The target is a minor capsid protein from the Terrabacteria group: MMPIPRRLLRQACTVRVPRDSFYRGEYEEPVTIGRVCYEPASSIGGTANSGGSPHQEQNPVRGTLFIDPRASEGAFEVPAGSLVKVDGMETEAVVRECAAIMCGGRVHHWEVVLK

The starting antibody Fv, numbered sequentially along each chain: VH: QVQLVQSGAEVKKPGASVKVSCKASGYTFTSSDIHWVRQAPGQGLEWMGRINNESGDTKYAPRLQDRVTMTRDTSTSTVYMELSSLRSEDTAVYYCARLGRIKPHYWGQGTTVTVSS VL: DVVMTQSPLSLPVTLGQPASISCKSSQSVPEEKIKYGLNWFQQRPGQSPRRLIYWISKRDSGVPDRFSGSGSGTDFTLKISRVEAEDVGVYYCMQTFEGPRTFGQGTRLEIK

Here is the predicted structure of the unmutated complex.
């Protein structure tokens, strides 16, 4: 698997990780991850194509944030439940999951699903 | 540079209370919690609780909940830990610390509290 | 409370040899909580504790790469690939996936 092209890693985001006591609404001070890529969810790929269910999720996916552990500045694996704000977003998104995409026994990149 | 400087050693009798201070510098005091961890002689570490320096909200270890009180003074960037109804098993070194999940950790130098009959 | 059990409690090691310290939690919790809630600390003689590893396997800033962490479920391991004289001290695991935070009993590492 080839590295994420540097021309796509043009954005930055702030991340607020939940404080470890896990009480509602408490988060640590924002940290920045630079050189990331945010892919907003497509309306074509959204609800109409995903399952045929008559019910929508209350918190549909906003998009996917790509973080490269080698190229992204300050990269780390973002916990589910963290708050993320990518350049250009008006409000913070919630991390639904952070998937580690593996290559050769190492993390190639993270795909952070935002809702 | 981040520093946490604690008050000096204390000697107390059983049944008394002790109040240890922890003065923070080198960062925005309200941006991080302060935790307290103690270590009895020759023993391991025990988490006592934490305080949110912005709101003043606290969480305590259930074993200590009835005897420990943590407060802060934002004007002096100082956290206080008070332990009441002291027993000989409370003899320990008491540490204050910034224990973020991602950000670097910083520990105070420790305060020895000796409870002797 | 989650009890963290370390073994061995005393670990004499010859300089340059590997060392391995085990930490076992008393209860299983969802993998998401475990992944972000297991830390390792070093306490050198006469010093305050210092974080070495967070989130099971991530080395803290300034920690030599001879230190590594691993584990899943209830079983976690800290490894030192080649022990150096400066590694003498007590090592603790700590969990933050359930309140209150709890430490293992400590493993005293000494040079034979």
């Amino acid at each position: 698997m080839m590295p994420i092209p540097r021309r796509l890693l043009r954005q930055a985001c702030t991340v607020r990780v939940p404080r470890d006591s896990f009480y509602r609404g408490e988060y640590e001070e924002p940290v920045t991850i630079g050189r990331v890529c945010y892919e907003p969810a497509s309306s074509i790929g959204g609800t109409a194509n995903s399952g045929g269910s008559p019910h929508q999720e209350q918190n549909p996916v906003r998009g996917t944030l790509f973080i490269d552990p080698r190229a992204s500045e300050g990269a780390f694996e973002v916990p589910a439940g963290s708050l993320v704000k990518v350049d250009g977003m008006e409000t913070e998104a919630v991390v639904r999951e952070c998937a580690a995409i593996m290559c050769g026994g190492r993390v190639h990149h993270w795909e952070v699903v935002l809702k | 540079q981040v520093q946490l400087v604690q008050s000096g050693a204390e000697v107390k009798k059983p049944g008394a209370s002790v109040k240890v201070s922890c003065k923070a510098s080198g960062y925005t005091f309200t941006s991080s919690d302060i935790h307290w961890v103690r270590q009895a002689p020759g023993q391991g570490l025990e988490w006592m609780g934490r305080i949110n320096n912005e709101s003043g909200d606290t969480k305590y270890a259930p074993r200590l909940q009835d005897r420990v009180t943590m407060t802060r003074d934002t004007s002096t960037s100082t956290v206080y830990m008070e332990l009441s109804s002291l027993r000989s098993e409370d003899t320990a070194v008491y540490y204050c610390a910034r224990l973020g999940r991602i950000k670097p950790h910083y520990w105070g130098q420790g305060t020895t509290v000796t409870v002797s009959s | 409370d989650v009890v963290m059990t370390q073994s061995p409690l005393s670990l004499p090691v010859t300089l340059g040899q590997p060392a391995s310290i085990s930490c076992k939690s008393s209860q299983s919790v969802p993998e998401e909580k475990i992944k972000y809630g297991l830390n390792w600390f070093q306490q050198r003689p006469g010093q305050s504790p210092r974080r070495l590893i967070y989130w099971i396997s991530k080395r803290d800033s300034g920690v030599p790469d001879r230190f590594s962490g691993s584990g899943s479920g209830t079983d976690f391991t800290l490894k030192i690939s080649r022990v150096e004289a400066e590694d003498v001290g007590v090592y603790y695991c700590m969990q933050t996936f359930e309140g209150p935070r709890t430490f293992g009993q400590g493993t005293r590492l000494e040079i034979k």

All structures and binding effects described here are computed predictions, not experimental measurements.

What does light Lys35→Pro + light Phe97→Trp do to the starting design? It is expected to reduce affinity greatly. Light Lys35 forms a salt bridge with target Glu77, whereas light Phe97 has no consistent partner. Proline removes that charge and restricts the backbone, but the variant cannot be placed reliably on the target, and neither substitution can be blamed alone. The starting design remains the current lead.

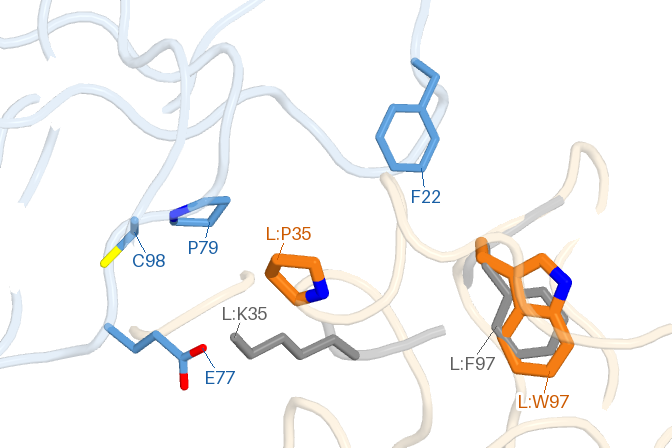
Light Lys35→Pro + light Phe97→Trp is laid onto the earlier pose near target Phe22, Glu77 and Pro79, with old side chains gray, new ones orange and target residues blue. Only one of the repeated predictions is pictured each time, with dashes for its possible hydrogen bonds; the discussion ignores those that don't recur across predictions.

How does heavy Gly100→Ala + light Tyr36→Phe fare? This variant is a better predicted binder and becomes the current lead. Without the hydroxyl, light Phe36 gives up a hydrogen bond to target Glu77, but its ring lies against both that residue and target Pro79. Heavy Ala100, like the glycine, only grazes target Glu28. Ring packing may matter more here than the hydrogen bond, although the pair does not separate the two effects.

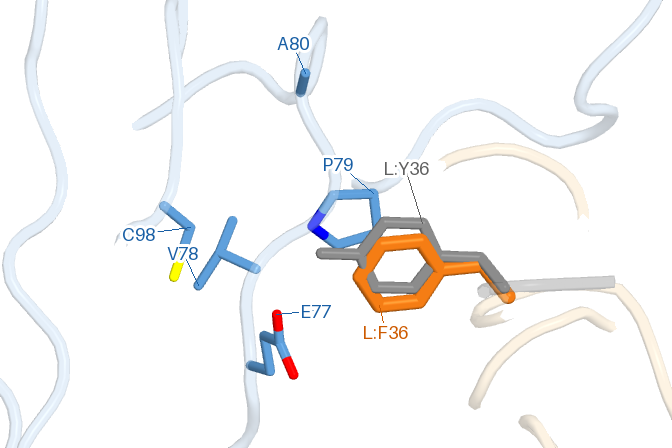
Light Tyr36→Phe is shown with target Glu77, Val78, Pro79 and Ala80.

What happens with light Arg101→Ala? Predicted affinity falls, so the arginine stays. It forms a salt bridge with target Asp20, while the short, neutral alanine makes no lasting contact. The bridge from heavy Arg50 to target Glu26 also disappears. This acidic stretch of the target seems to favor positive partners.

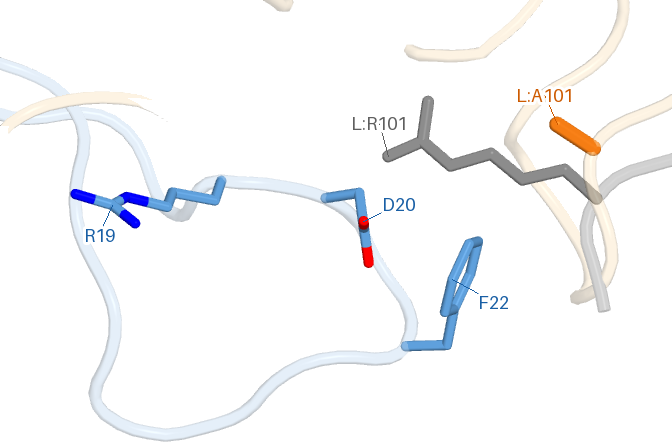
Light Arg101→Ala appears beside target Arg19, Asp20 and Phe22.

Does heavy Ala100→Glu + light Gly99→Val make a difference? Affinity is expected to stay about the same, and neither substitution is kept. Heavy Glu100 presses against target Glu28, which alanine hardly reaches, but this brings like charges together, so packing and repulsion may cancel. Light Val99 merely brushes target Phe22, as glycine does.

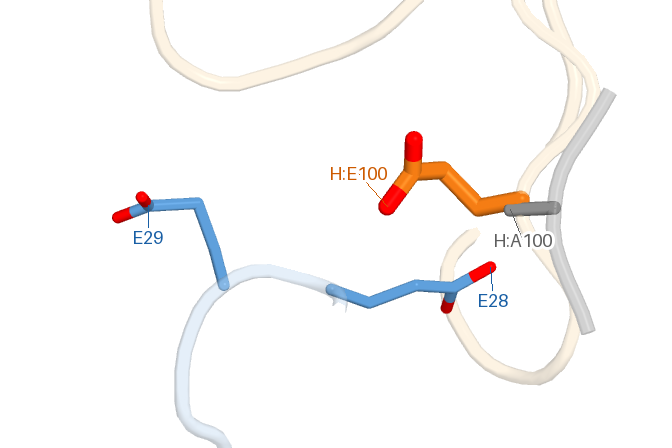
Heavy Ala100→Glu is drawn with target Glu28 and Glu29.

What follows from heavy Arg50→Lys? The substitution is expected to enhance affinity, and it joins the current lead. Arginine pairs with target Glu26. Lysine keeps that salt bridge, adds one to target Asp20 and rests against target Tyr23. Since the charge is unchanged, the gain probably comes from shape, with the slimmer lysine fitting more readily between the acids.

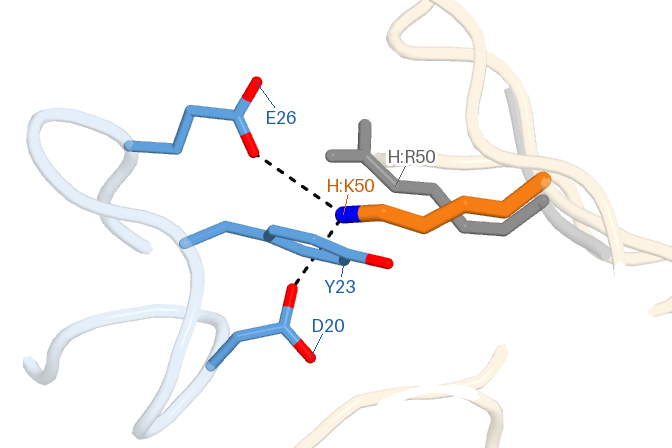
Heavy Arg50→Lys is shown among target Asp20, Tyr23 and Glu26.

How does heavy Ile102→Pro + light Phe36→Tyr compare? It is a poorer predicted binder and is set aside. Heavy Ile102 sits against target Val17 and Phe76 while its backbone hydrogen bonds to target Glu28. Proline keeps the nonpolar contacts and adds target Val31, but it has no backbone NH, and the bond is lost. Light Tyr36 retains target Pro79 but leaves Glu77. Either substitution could account for the decline.

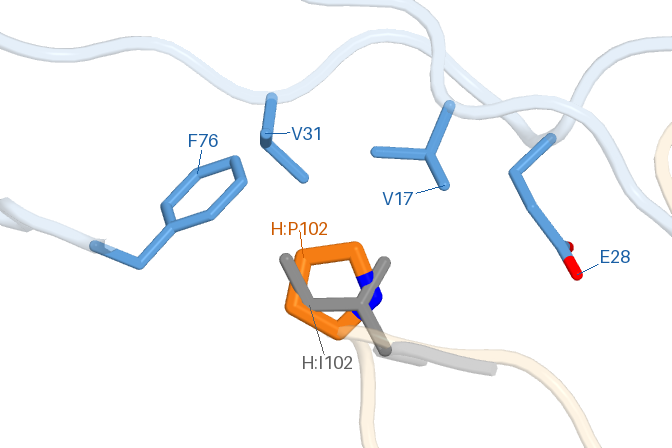
Heavy Ile102→Pro appears with target Val17, Glu28, Val31 and Phe76.

What is the effect of heavy Arg101→Gln? Predicted binding is essentially unchanged, and the current lead keeps arginine. Glutamine reproduces the packing against target Val17 and Arg19, the hydrogen bond to the backbone of target Pro18, and the bond from its own backbone to target Glu28. This suggests that a flexible hydrogen bond donor is enough here, with or without a charge.

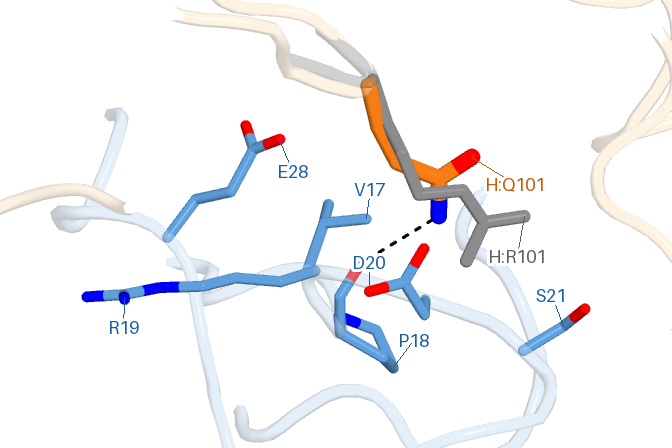
Heavy Arg101→Gln is drawn beside target Val17, Pro18, Arg19 and Glu28.

What about light Phe97→Leu? This is expected to reduce affinity, so phenylalanine is retained. In the current lead, the backbone of light Phe97 hydrogen bonds to target Ser21. With leucine that bond goes, as do the links from heavy Lys50 to target Glu26 and from light Glu32 to target Ala80. Leucine has the same backbone atoms, so the ring may act indirectly by holding its loop in position.

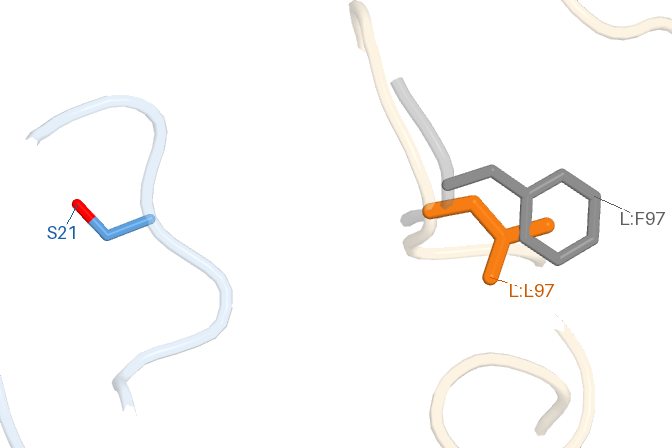
Light Phe97→Leu is shown next to target Ser21.

Where does light Lys33→Tyr + light Trp55→Tyr leave the design? The result is a far poorer predicted binder, and the current lead stands. Light Trp55 covers target Phe76 and Pro79, while light Lys33 only skims target Ser21. A smaller ring might cover that nonpolar patch less well, but the variant has no dependable modelled pose and the substitutions are not tested apart.

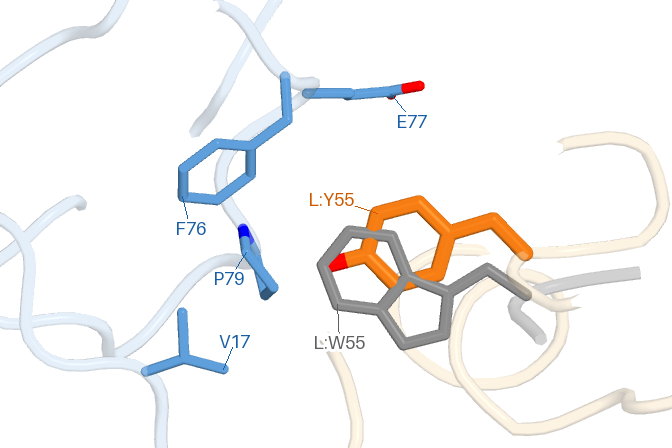
Light Trp55→Tyr appears with target Val17, Phe76, Glu77 and Pro79.

What comes of light Phe36→Ser + light Gly99→Thr? Expected affinity drops sharply, and both are discarded. Light Ser36 loses the packing that the ring makes with target Glu77 and Pro79, and light Thr99 still scarcely meets target Phe22. Several heavy residues gain polar contacts with target Arg19, while heavy Lys50 loses its bridge to target Glu26. The missing ring is a plausible cause, though not an isolated one.

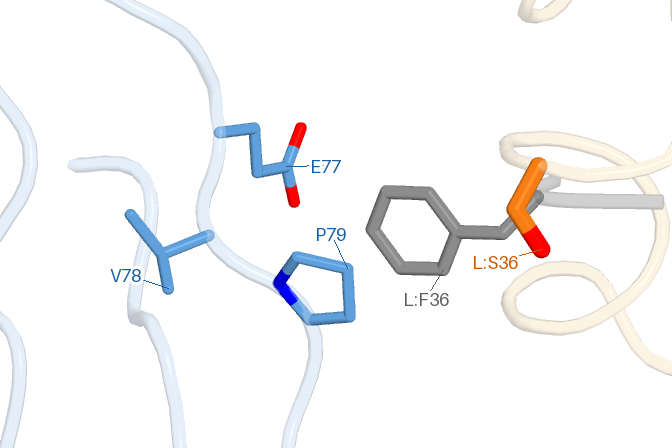
Light Phe36→Ser is drawn with target Glu77, Val78 and Pro79.

How does the design respond to heavy Arg101→Phe + light Lys35→Arg? The pair is expected to reduce affinity substantially and is not adopted. Heavy Phe101 touches target Val17 and Ser21, but it leaves target Arg19 and cannot donate the hydrogen bond to target Pro18. Neighboring heavy Ile102 and Lys103 lose their backbone bonds to target Glu28. Light Arg35 keeps the salt bridge to target Glu77 without lysine's packing, so both substitutions may contribute.

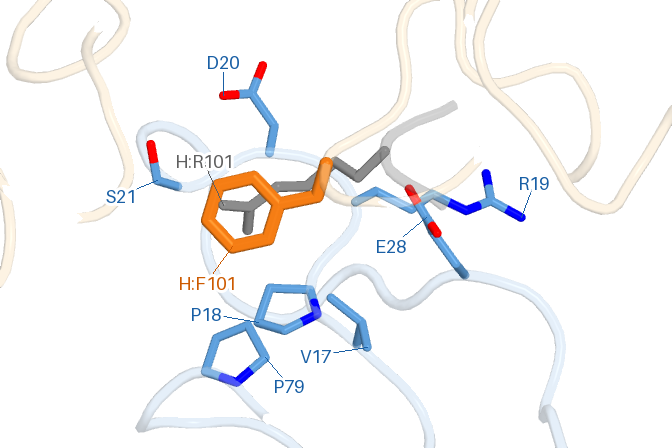
Heavy Arg101→Phe is shown near target Val17, Pro18, Arg19, Ser21 and Glu28.

What does light Gly99→Arg bring? The variant is a comparable predicted binder, and glycine stays. Arginine lies along target Phe22 and Tyr23, where glycine has only a glancing contact with the former. The contacts do not explain why this extra packing yields no clear benefit.

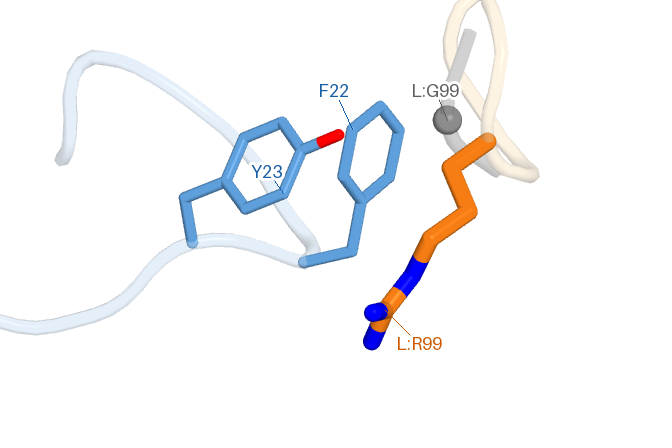
Light Gly99→Arg appears beside target Phe22 and Tyr23.

What happens when light Phe36→Tyr is made alone? Affinity is predicted to decrease, so the current lead keeps phenylalanine. Tyrosine contacts target Glu77 and Pro79 and regains the hydrogen bond to that glutamate. Elsewhere, heavy Lys103 trades its backbone bond to target Glu28 for a salt bridge with target Glu29. Stripping water from the hydroxyl may cost more than its bond returns. This reversal supports a role for light Phe36 in the earlier paired gain.

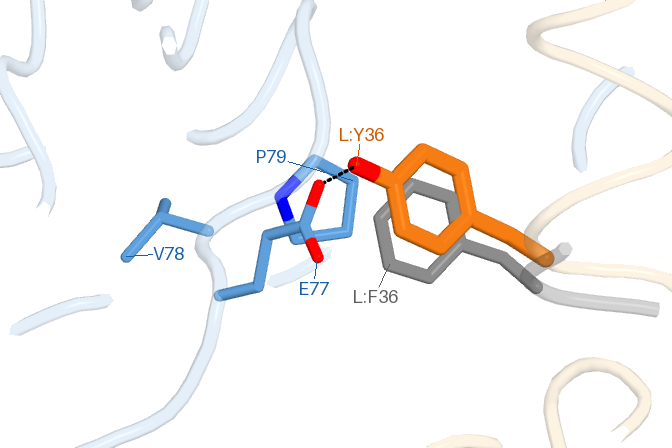
Light Phe36→Tyr is drawn against target Glu77, Val78 and Pro79.

How does heavy Arg101→Met + light Glu32→Ser turn out? It makes a poorer predicted binder, and neither substitution carries forward. Heavy Met101 rests on target Arg19 and Glu28 but has no side-chain donor for the backbone of target Pro18. The shorter light Ser32 loses glutamate's hydrogen bond to the backbone of target Ala80. Each removes a link to the target's main chain, and either loss could matter.

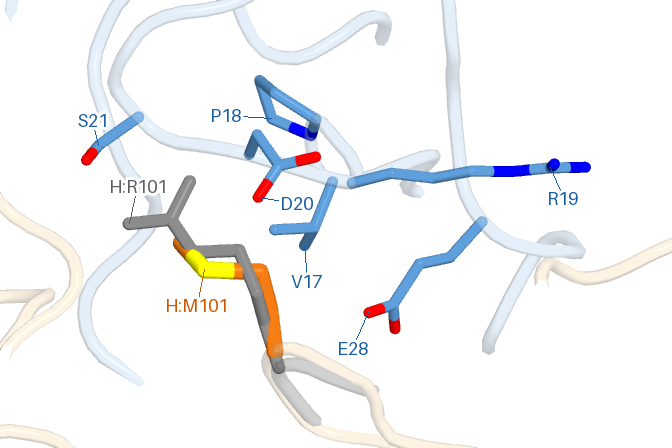
Heavy Arg101→Met is shown with target Val17, Pro18, Arg19 and Glu28.

What is the result of heavy Asp33→Glu + heavy Lys103→His? Together they are expected to enhance affinity, and the variant becomes the current lead. Heavy His103 lies against target Glu28 and Glu29 and hydrogen bonds to the latter's backbone, giving up lysine's contact with target Val31 and its backbone bond to target Glu28. Heavy Glu33 still touches target Arg19 but loses the salt bridge, and heavy Lys50 no longer pairs with target Glu26. The fit of the compact histidine may outweigh these losses, but the contacts do not settle which substitution helps.

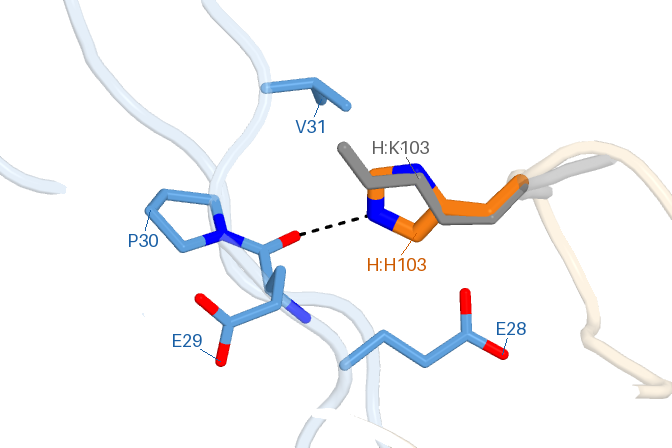
Heavy Lys103→His appears alongside target Glu28, Glu29, Pro30 and Val31.

How does heavy Ser31→Asp affect binding? Predicted affinity holds roughly level, and serine is kept. Both residues hydrogen bond through their backbone to target Arg19 and touch target Glu29. Aspartate puts a negative charge near that glutamate at little apparent cost, perhaps because water screens the repulsion.

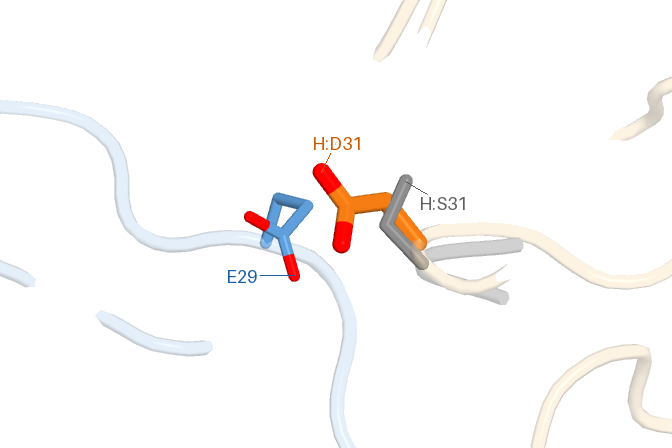
Heavy Ser31→Asp is drawn next to target Glu29.

What does heavy Arg101→Tyr do? It is expected to reduce affinity, leaving the current lead in place. Tyrosine lies against target Arg19 and Asp20 and preserves the backbone bond to target Glu28, but loses target Val17 and the hydrogen bond to target Pro18. The light chain also loses bonds to target Ser21 and Ala80. Among the replacements tried here, only glutamine keeps both the Pro18 bond and the predicted affinity, which suggests that this bond matters.

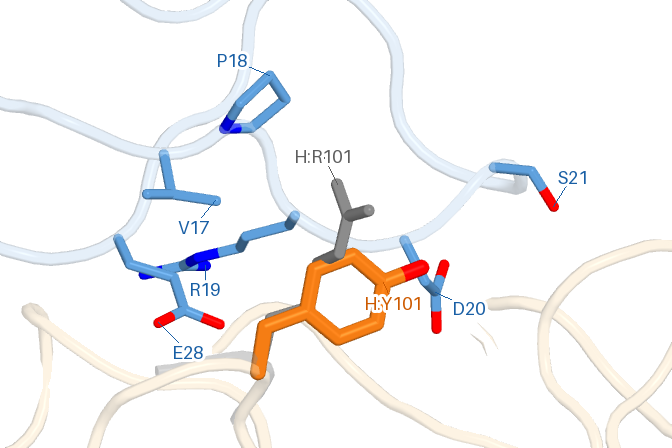
Heavy Arg101→Tyr is shown among target Val17, Pro18, Arg19, Asp20 and Glu28.

The best design overall carries heavy Asp33→Glu + heavy Arg50→Lys + heavy Gly100→Ala + heavy Lys103→His + light Tyr36→Phe. It is a far better predicted binder than the start, and its interface is modelled with confidence.

Its sequence is: VH: QVQLVQSGAEVKKPGASVKVSCKASGYTFTSSEIHWVRQAPGQGLEWMGKINNESGDTKYAPRLQDRVTMTRDTSTSTVYMELSSLRSEDTAVYYCARLARIHPHYWGQGTTVTVSS VL: DVVMTQSPLSLPVTLGQPASISCKSSQSVPEEKIKFGLNWFQQRPGQSPRRLIYWISKRDSGVPDRFSGSGSGTDFTLKISRVEAEDVGVYYCMQTFEGPRTFGQGTRLEIK

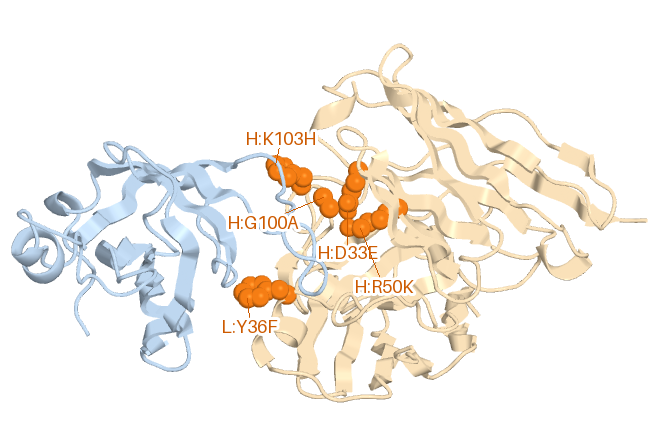
The whole final complex is shown with the target pale blue, the binder pale orange and the side chains that differ from the start as orange spheres.

Against this target, the predictions favor nonpolar packing bordered by positive charges. Heavy Ile102 and the rings of light Phe36 and Trp55 cover target Val17, Phe76 and Pro79, with phenylalanine preferred to tyrosine at light 36. Heavy Lys50 and light Arg101 pair with target Asp20, and light Lys35 with target Glu77.

They also favor hydrogen bonds involving the backbone. Heavy 101 suits a flexible donor, arginine or glutamine, that reaches target Pro18, while light Glu32 and Phe97 hold target Ala80 and Ser21. Heavy His103 at target Glu29 and heavy Glu33 at target Arg19 are supported only as a pair. Heavy 31 and light 99 tolerate some change without a clear gain.

The predictions argue against tyrosine at heavy 101, alanine at light 101 and leucine at light 97. With less certainty, because the evidence comes from paired substitutions, they also discourage proline at light 35 or heavy 102, nonpolar residues at heavy 101, and smaller side chains at light 36 or 55.